# Swapping side chains on a minibinder for a DUF3310 protein

Our target is a DUF3310 domain-containing protein from Actinomycetota.

Target sequence: MCQVMGIDMTENEITLTRDAGCPEHYRGDGFITCSRAMKSALAMWPAAMVLCSTMSIWWWCCAFKYMWRCMVKGKTLEYIDKAIDCLYRLRKEIKPCVKSQMKADRIIVGKSVEDR

Starting binder: MKELLKKIIKSLKDPEAFKESLIDFVIYIVDKFDDDDIIEAIKEALKEMNDHLDKAKDDPDAAKPVKELQPLIDVILEQLQ

Structure prediction before any mutation:
């Protein structure tokens, strides 16, 4: 049927269209849906971090989805618990990547001696 | 679904394209995770994807993204059970 989802490109502009077909618990205000919010947030990730842990994107999106719907579907505490589990797994996946990036940054900048 | 997987395979050597295609792929799966009507089709496509990744891992320029993708696909398949 009618495609009322995603971002349209019109005359050098991106126009957000209403997604009336989106399921109620993900619909948001009809324009910023759960999936559109995820895409916007994930666009901020450096490609190097994505390549370091593709699994972290999965756990992040699962946590985001559970947080998005937790007050709408009537299983608030269950979905919060599931989001916590996903965040725990995300932290485990991303932790080695963050450590590697911190080592690279320290080599470039050097350590401040302002508070010893 | 198959178009998303083809996009990932075409992007294995370009980090920014790989990021974009991976994001689109993950969002699609998370969005469809509760749709029983298409779960079996998703499982079959992911198994086919693993076969393509097995072939691609012999290319040294694609080896790293293949190594990162295979565990992700396995976890997704496990969670679709």
């Amino acid at each position: 049927m009618c495609q009322v989802m995603g971002i349209d490109m019109t005359e050098n502009e991106i126009t957000l269209t209403r997604d009336a077909g989106c399921p109620e618990h993900y619909r948001g205000d009809g324009f910023i849906t759960c999936s559109r919010a995820m895409k916007s947030a994930l666009a901020m990730w450096p490609a190097a971090m994505v390549l370091c842990s593709t699994m972290s994107i999965w756990w992040w999106c699962c946590a985001f989805k559970y947080m998005w719907r937790c007050m709408v579907k009537g299983k608030t505490l269950e979905y919060i618990d599931k989001a916590i589990d996903c965040l725990y797994r995300l932290r485990k996946e991303i932790k080695p990547c963050v450590k590697s990036q911190m080592k690279a940054d320290r080599i470039i900048v050097g350590k401040s001696v302002e508070d010893r | 679904m198959k178009e998303l997987l083809k996009k990932i395979i075409k992007s294995l050597k370009d980090p920014e394209a790989f990021k974009e295609s991976l994001i689109d792929f993950v969002i699609y799966i998370v969005d469809k995770f509760d749709d029983d009507d298409i779960i079996e089709a998703i499982k079959e496509a992911l198994k086919e994807m693993n076969d393509h990744l097995d072939k691609a891992k012999d290319d040294p320029d694609a080896a790293k993204p293949v190594k990162e993708l295979q565990p992700l696909i396995d976890v997704i398949l496990e969670q679709l059970q």

Every structure and binding effect here is a model's prediction, not an experimental finding.

## E16G+L72F

Our first template, the design we compare against, is the starting binder. Its Glu16, on helix 2, grazes the target's Ala47, while its Leu72, on helix 4, rests against the target's Thr54, Met55 and Trp58. The prediction for E16G+L72F: a worse binder.

Phe72 misses Trp58, and the binder's Gln79 loses its hydrogen bond to that residue. The ring may fit poorly, though glycine could also weaken helix 2.

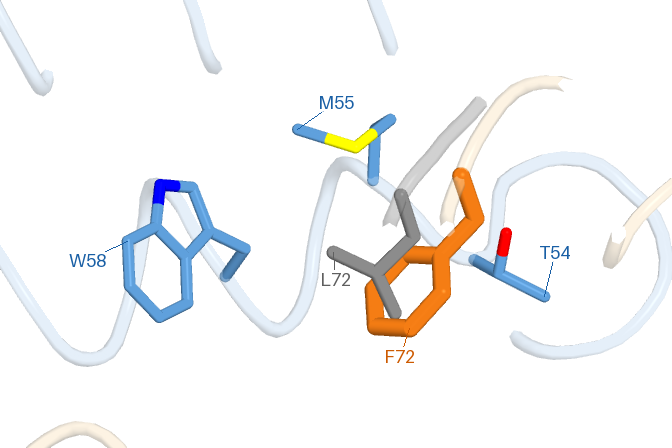
L72F beside target Thr54, Met55 and Trp58, with the old side chain gray, the new one orange and the target's residues blue. Only one of the repeated predictions is pictured each time, with dashes for its possible hydrogen bonds; the text follows the consensus of the predictions, so the two can differ.

## K19R+V30E

On helix 2, Lys19 hydrogen-bonds to the target's backbone at Ala43 and Trp45, and Val30 lies against target Trp58 and Lys65. This mutant is predicted to perform worse than the template.

Yet Arg19 adds a backbone bond to target Leu42, and Glu30 pairs with Lys65, which loses its salt bridge to binder Asp34. Perhaps burying a charge beside Trp58 outweighs the gains.

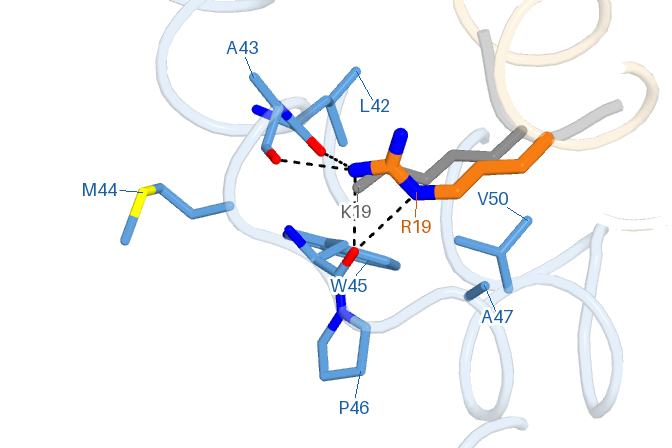
K19R with the target stretch from Leu42 to Ala47, and Val50.

## I23T+I76F

The binder's Ile23 touches target Leu42, and its Ile76 touches target Trp58. I23T+I76F leaves the predicted hold on the target looser.

Both contacts survive, but binder Leu72 and Gln79 each lose an interaction with Trp58. The larger phenylalanine may disturb its neighbors, and threonine offers Leu42 less nonpolar surface.

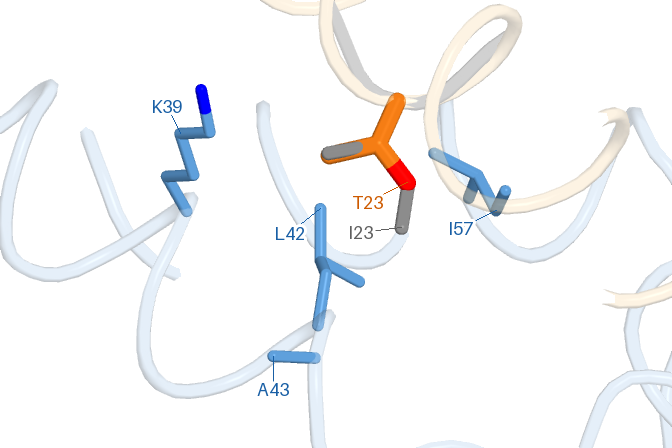
I23T near target Lys39, Leu42, Ala43 and Ile57.

## F18P+L72F

Phe18, on helix 2, covers target Leu51 and Thr54, the latter shared with Leu72. Placed in the template, these swaps shift predicted binding very unfavorably.

Pro18 makes no lasting contact, Phe72 again misses Trp58, and the binder shifts position. Proline removes the ring and probably distorts the helix too.

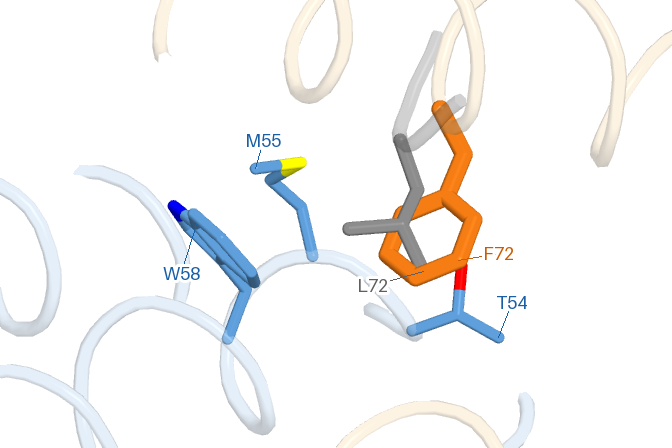
L72F with target Thr54, Met55 and Trp58.

## K19E+V75M

We return to Lys19 and its backbone bonds, along with Val75, which meets target Met55 and Trp59 from helix 4. For this mutant, modelled binding probably deteriorates.

Met75 reaches Trp58 as well, but Glu19 loses both hydrogen bonds. That makes chemical sense: a carboxylate cannot donate to backbone carbonyls as lysine does.

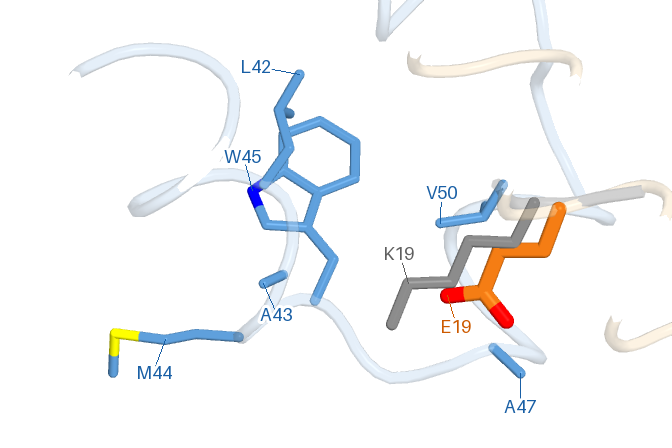
K19E facing target Leu42, Ala43, Trp45, Ala47 and Val50.

## F18Y+K19E

Now we swap two neighbors, Phe18 over target Leu51 and Thr54, and Lys19 at the target's backbone. F18Y+K19E: a worse binder, by prediction.

The backbone bonds vanish again, and Tyr18 keeps only Leu51. Either loss could be responsible.

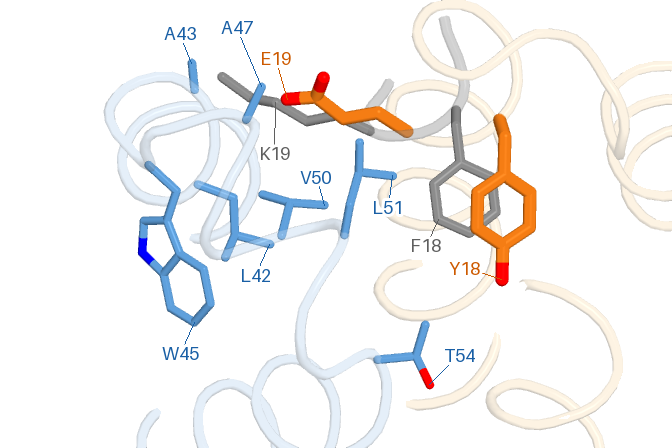
F18Y and K19E near target Ala43, Trp45, Leu51 and Thr54.

## D31L+D36P

Neither Asp31, late in helix 2, nor Asp36, in the following loop, has a stable contact with the target. This mutant is predicted to perform better than the template, and replaces it.

Leu31 settles against target Tyr26, Ser35, Met38 and Lys65, while Pro36 makes no contact. Covering that partly nonpolar patch is the likely gain, despite a lost salt bridge between binder Asp34 and Lys65.

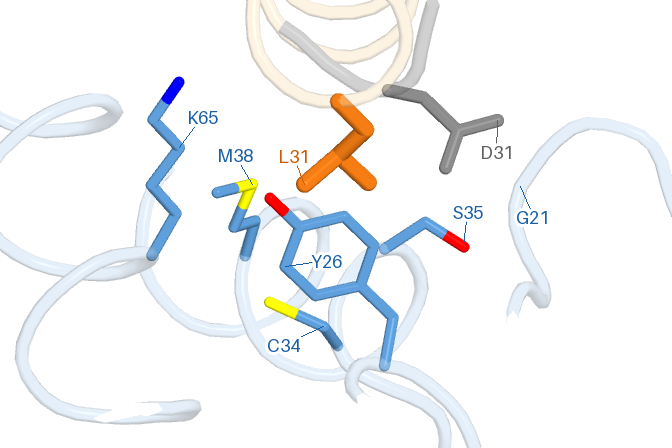
D31L among target Tyr26, Cys34, Ser35, Met38 and Lys65.

## F33Y+L72Q

Phe33, at the end of helix 2, and Leu72 both touch target Trp58. F33Y+L72Q leaves the computed hold much looser.

Tyr33 stays on Trp58, but Gln72 lets go of it and hydrogen-bonds to target Thr54. A polar amide seems a poor exchange for leucine here, though tyrosine's hydroxyl may cost something too.

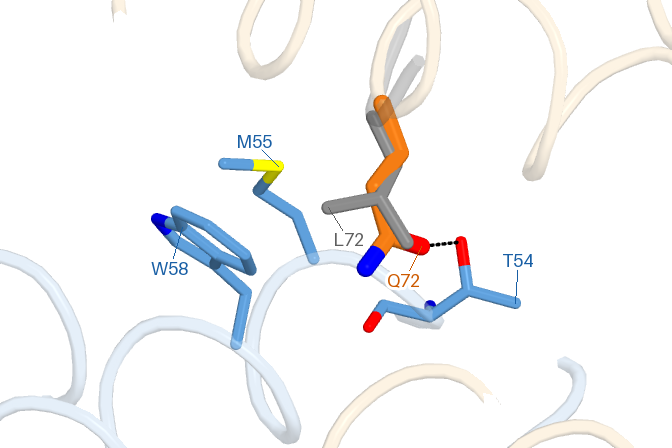
L72Q beside target Thr54, Met55 and Trp58.

## F33M+D61E

Again we swap Phe33, on target Trp58, this time with Asp61, a helix 4 residue off the interface. Together they shift predicted binding favorably, giving us a new template.

Met33 keeps Trp58, Glu61 stays clear, and binder Gln79 gains contact with target Trp58 and Trp59. Flexible methionine may let the helices settle better, but we cannot separate the two swaps.

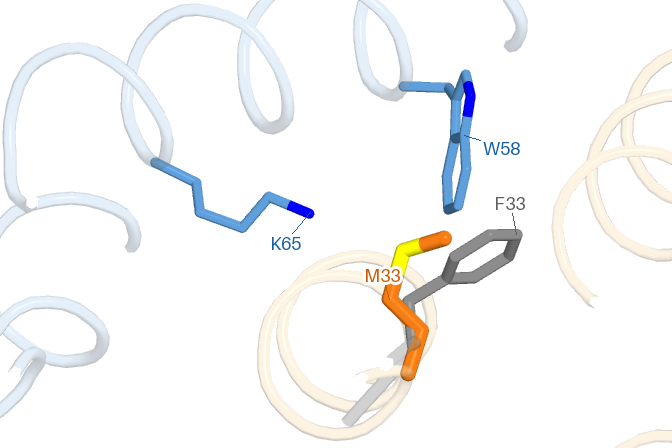
F33M with target Trp58 and Lys65.

## M33D+I76F

Met33 and Ile76 approach target Trp58 from different helices. For this mutant, modelled binding probably deteriorates sharply.

Asp33 abandons Trp58 for a salt bridge with target Lys65, while Phe76 stays in contact. The outcome is worse than with the earlier I76F pairing, suggesting that position 33 should keep the tryptophan covered.

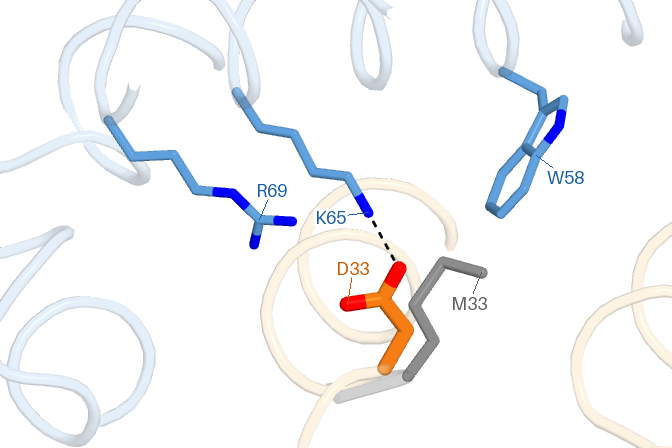
M33D near target Trp58, Lys65 and Arg69.

## I27R+L72F

Ile27, midway along helix 2, nestles among target Ser35, Met38, Lys39 and Leu42, and Leu72 holds its usual three partners. The prediction for I27R+L72F: a worse binder.

Arg27 hydrogen-bonds to Ser35 but loses Leu42 and brings positive charge near Lys39, whose salt bridge with binder Asp24 breaks. Repulsion plausibly contributes, and Phe72 again misses Trp58.

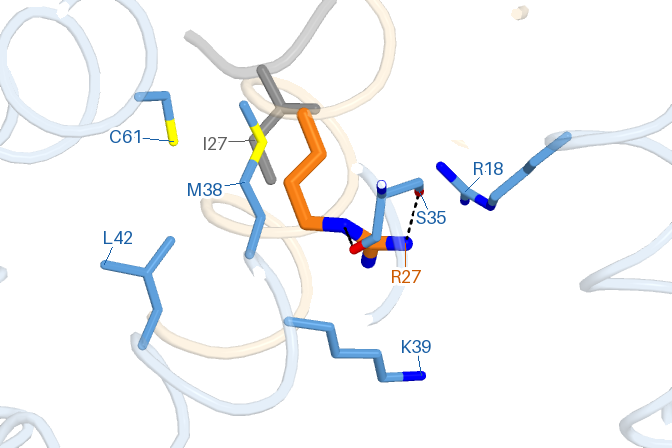
I27R among target Ser35, Met38, Lys39 and Leu42.

## P15A+F18K

Pro15 and Phe18, early in helix 2, both lean on target Leu51. This mutant is expected to perform far worse than the template.

Ala15 and Lys18 only brush Leu51, and binder Pro65 loses it too. Uncovering that hydrophobic side chain is the likely cost.

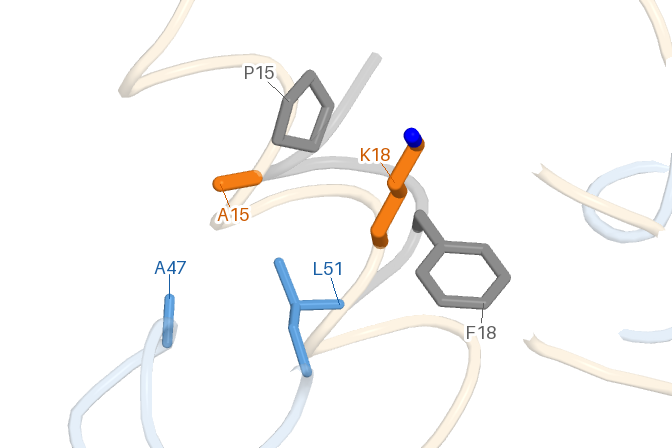
P15A and F18K by target Ala47 and Leu51, with the old binder overlaid on the new pose.

## F18W+L72W

Phe18 and Leu72 share target Thr54, and both now become tryptophan. F18W+L72W leaves the predicted hold much looser.

Neither new ring touches Thr54, and binder Val75 and Gln79 lose contacts with target Trp59 and Trp58, respectively. The extra bulk probably prevents a close fit.

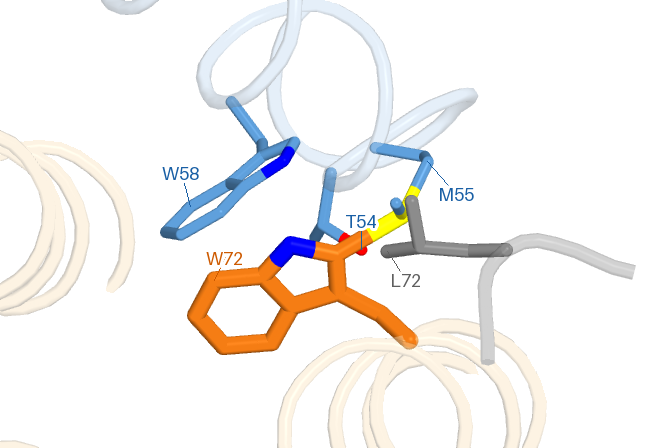
L72W with target Thr54, Met55 and Trp58.

## L5P+E68K

Leu5, on helix 1, is off the interface, while Glu68, on helix 4, touches target Thr54 and bonds to it through the backbone. These swaps shift computed binding favorably, and the mutant becomes our template.

Lys68 keeps that bond and adds one to the backbone of target Cys52, plausibly by donating to its carbonyl. Pro5 touches no target residue, so contacts cannot tell us its role.

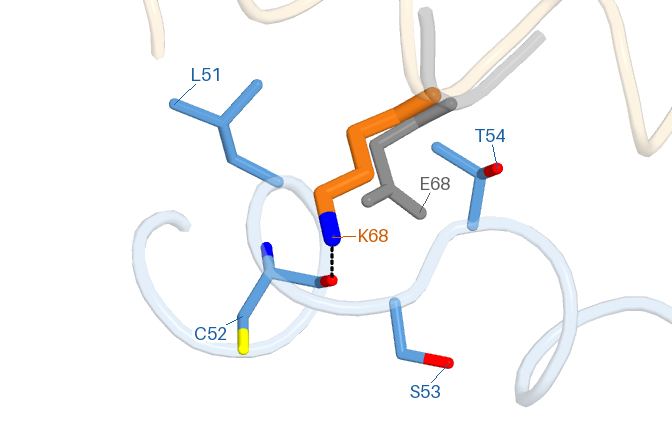
E68K alongside target Leu51, Cys52, Ser53 and Thr54.

## L31V+K32M

Leu31 now touches target Tyr26, Cys34, Ser35, Met38 and Lys65, while Lys32 skims target Ala20. For this mutant, modelled binding probably persists about unchanged, so we keep the template.

Val31 retains Tyr26 and Met38, and both new residues reach target Pro23. Gains and losses may cancel.

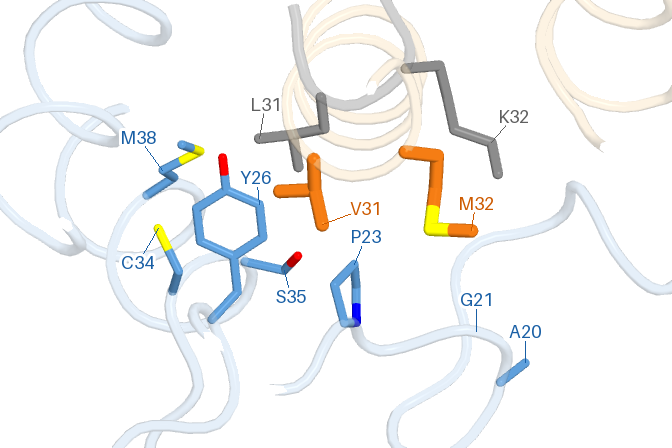
L31V and K32M near target Ala20, Pro23, Tyr26 and Met38.

## L31I+Q79E

We swap Leu31 again, along with Gln79, which hydrogen-bonds to target Trp58 and touches Trp59. L31I+Q79E: essentially no predicted change in binding, and the template stays.

Ile31 meets target Pro23, Tyr26 and Cys34, while Glu79 loses the hydrogen bond and Trp59. New bonds from binder Lys32 and Asp34 to target Gly21 and Tyr26 may compensate.

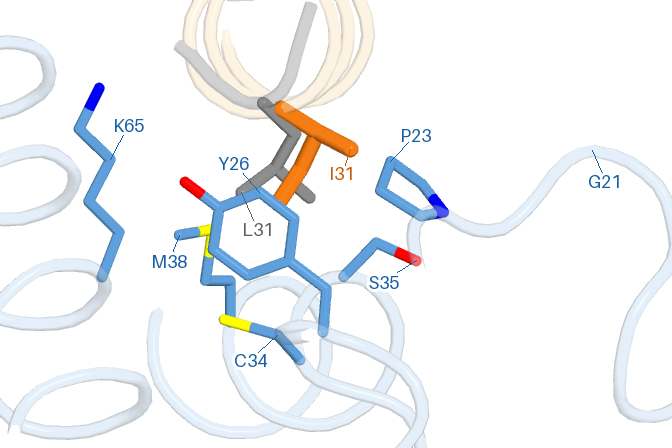
L31I among target Pro23, Tyr26, Cys34 and Met38.

## L22K+L72H

Leu22 and Leu72 meet target Thr54 from helices 2 and 4. This mutant is predicted to perform far worse than the template.

Lys22 hydrogen-bonds to Thr54, but His72 misses Trp58 and the binder moves. Polar groups probably disrupt the packing where these helices meet the target.

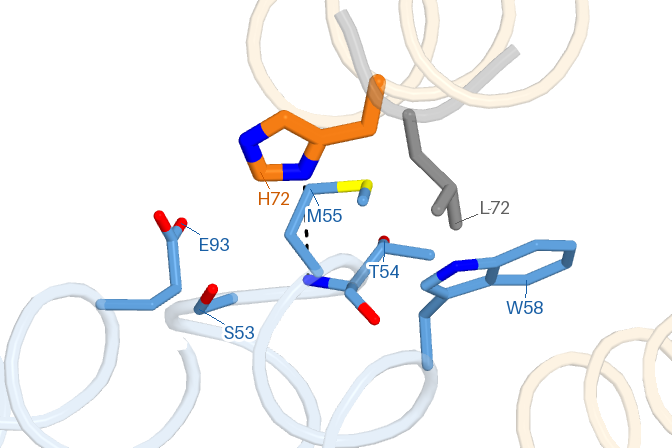
L72H near target Thr54, Met55 and Trp58.

## What this target wants

Our best design carries L5P+D31L+F33M+D36P+D61E+E68K. It is predicted to bind far better than the start, with a confidently modelled interface.

Final binder: MKELPKKIIKSLKDPEAFKESLIDFVIYIVLKMDDPDIIEAIKEALKEMNDHLDKAKDDPEAAKPVKKLQPLIDVILEQLQ

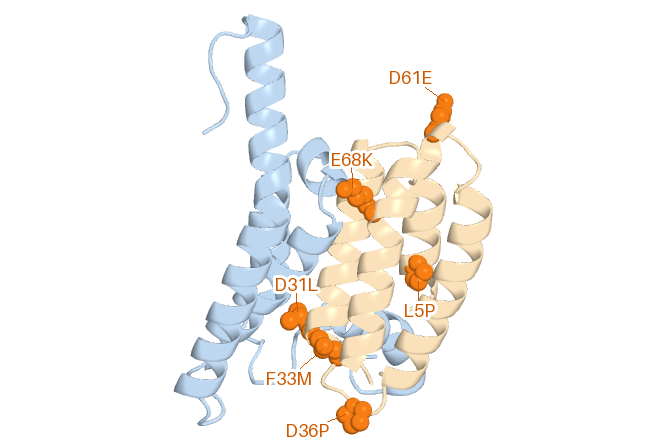
The final complex, with the target pale blue, the binder pale orange and the changed side chains as orange spheres.

The predictions favor a mostly hydrophobic face on helices 2 and 4. Binder Val26, Ile29, Val30, Met33, Leu72 and Ile76 surround target Trp58. Phe18 and Leu22 cover the Leu51 and Thr54 patch, and Ile23 and Ile27 meet Leu42. Position 31 appears to want an aliphatic side chain, with leucine, valine and isoleucine all accommodated.

Around that face, the predictions favor lysines at 19 and 68 that bond to the target's backbone. The binder's Asp24 and Asp34 pair with target Lys39 and Arg69.

They disfavor charge at 18, 22, 27, 30 and 33, glutamate at 19, and rings or polar groups at 72. Every mutant that replaces Phe18 or Leu72 fares worse, even when it gains a hydrogen bond. Because the swaps all come in pairs, these preferences for single positions remain inferences.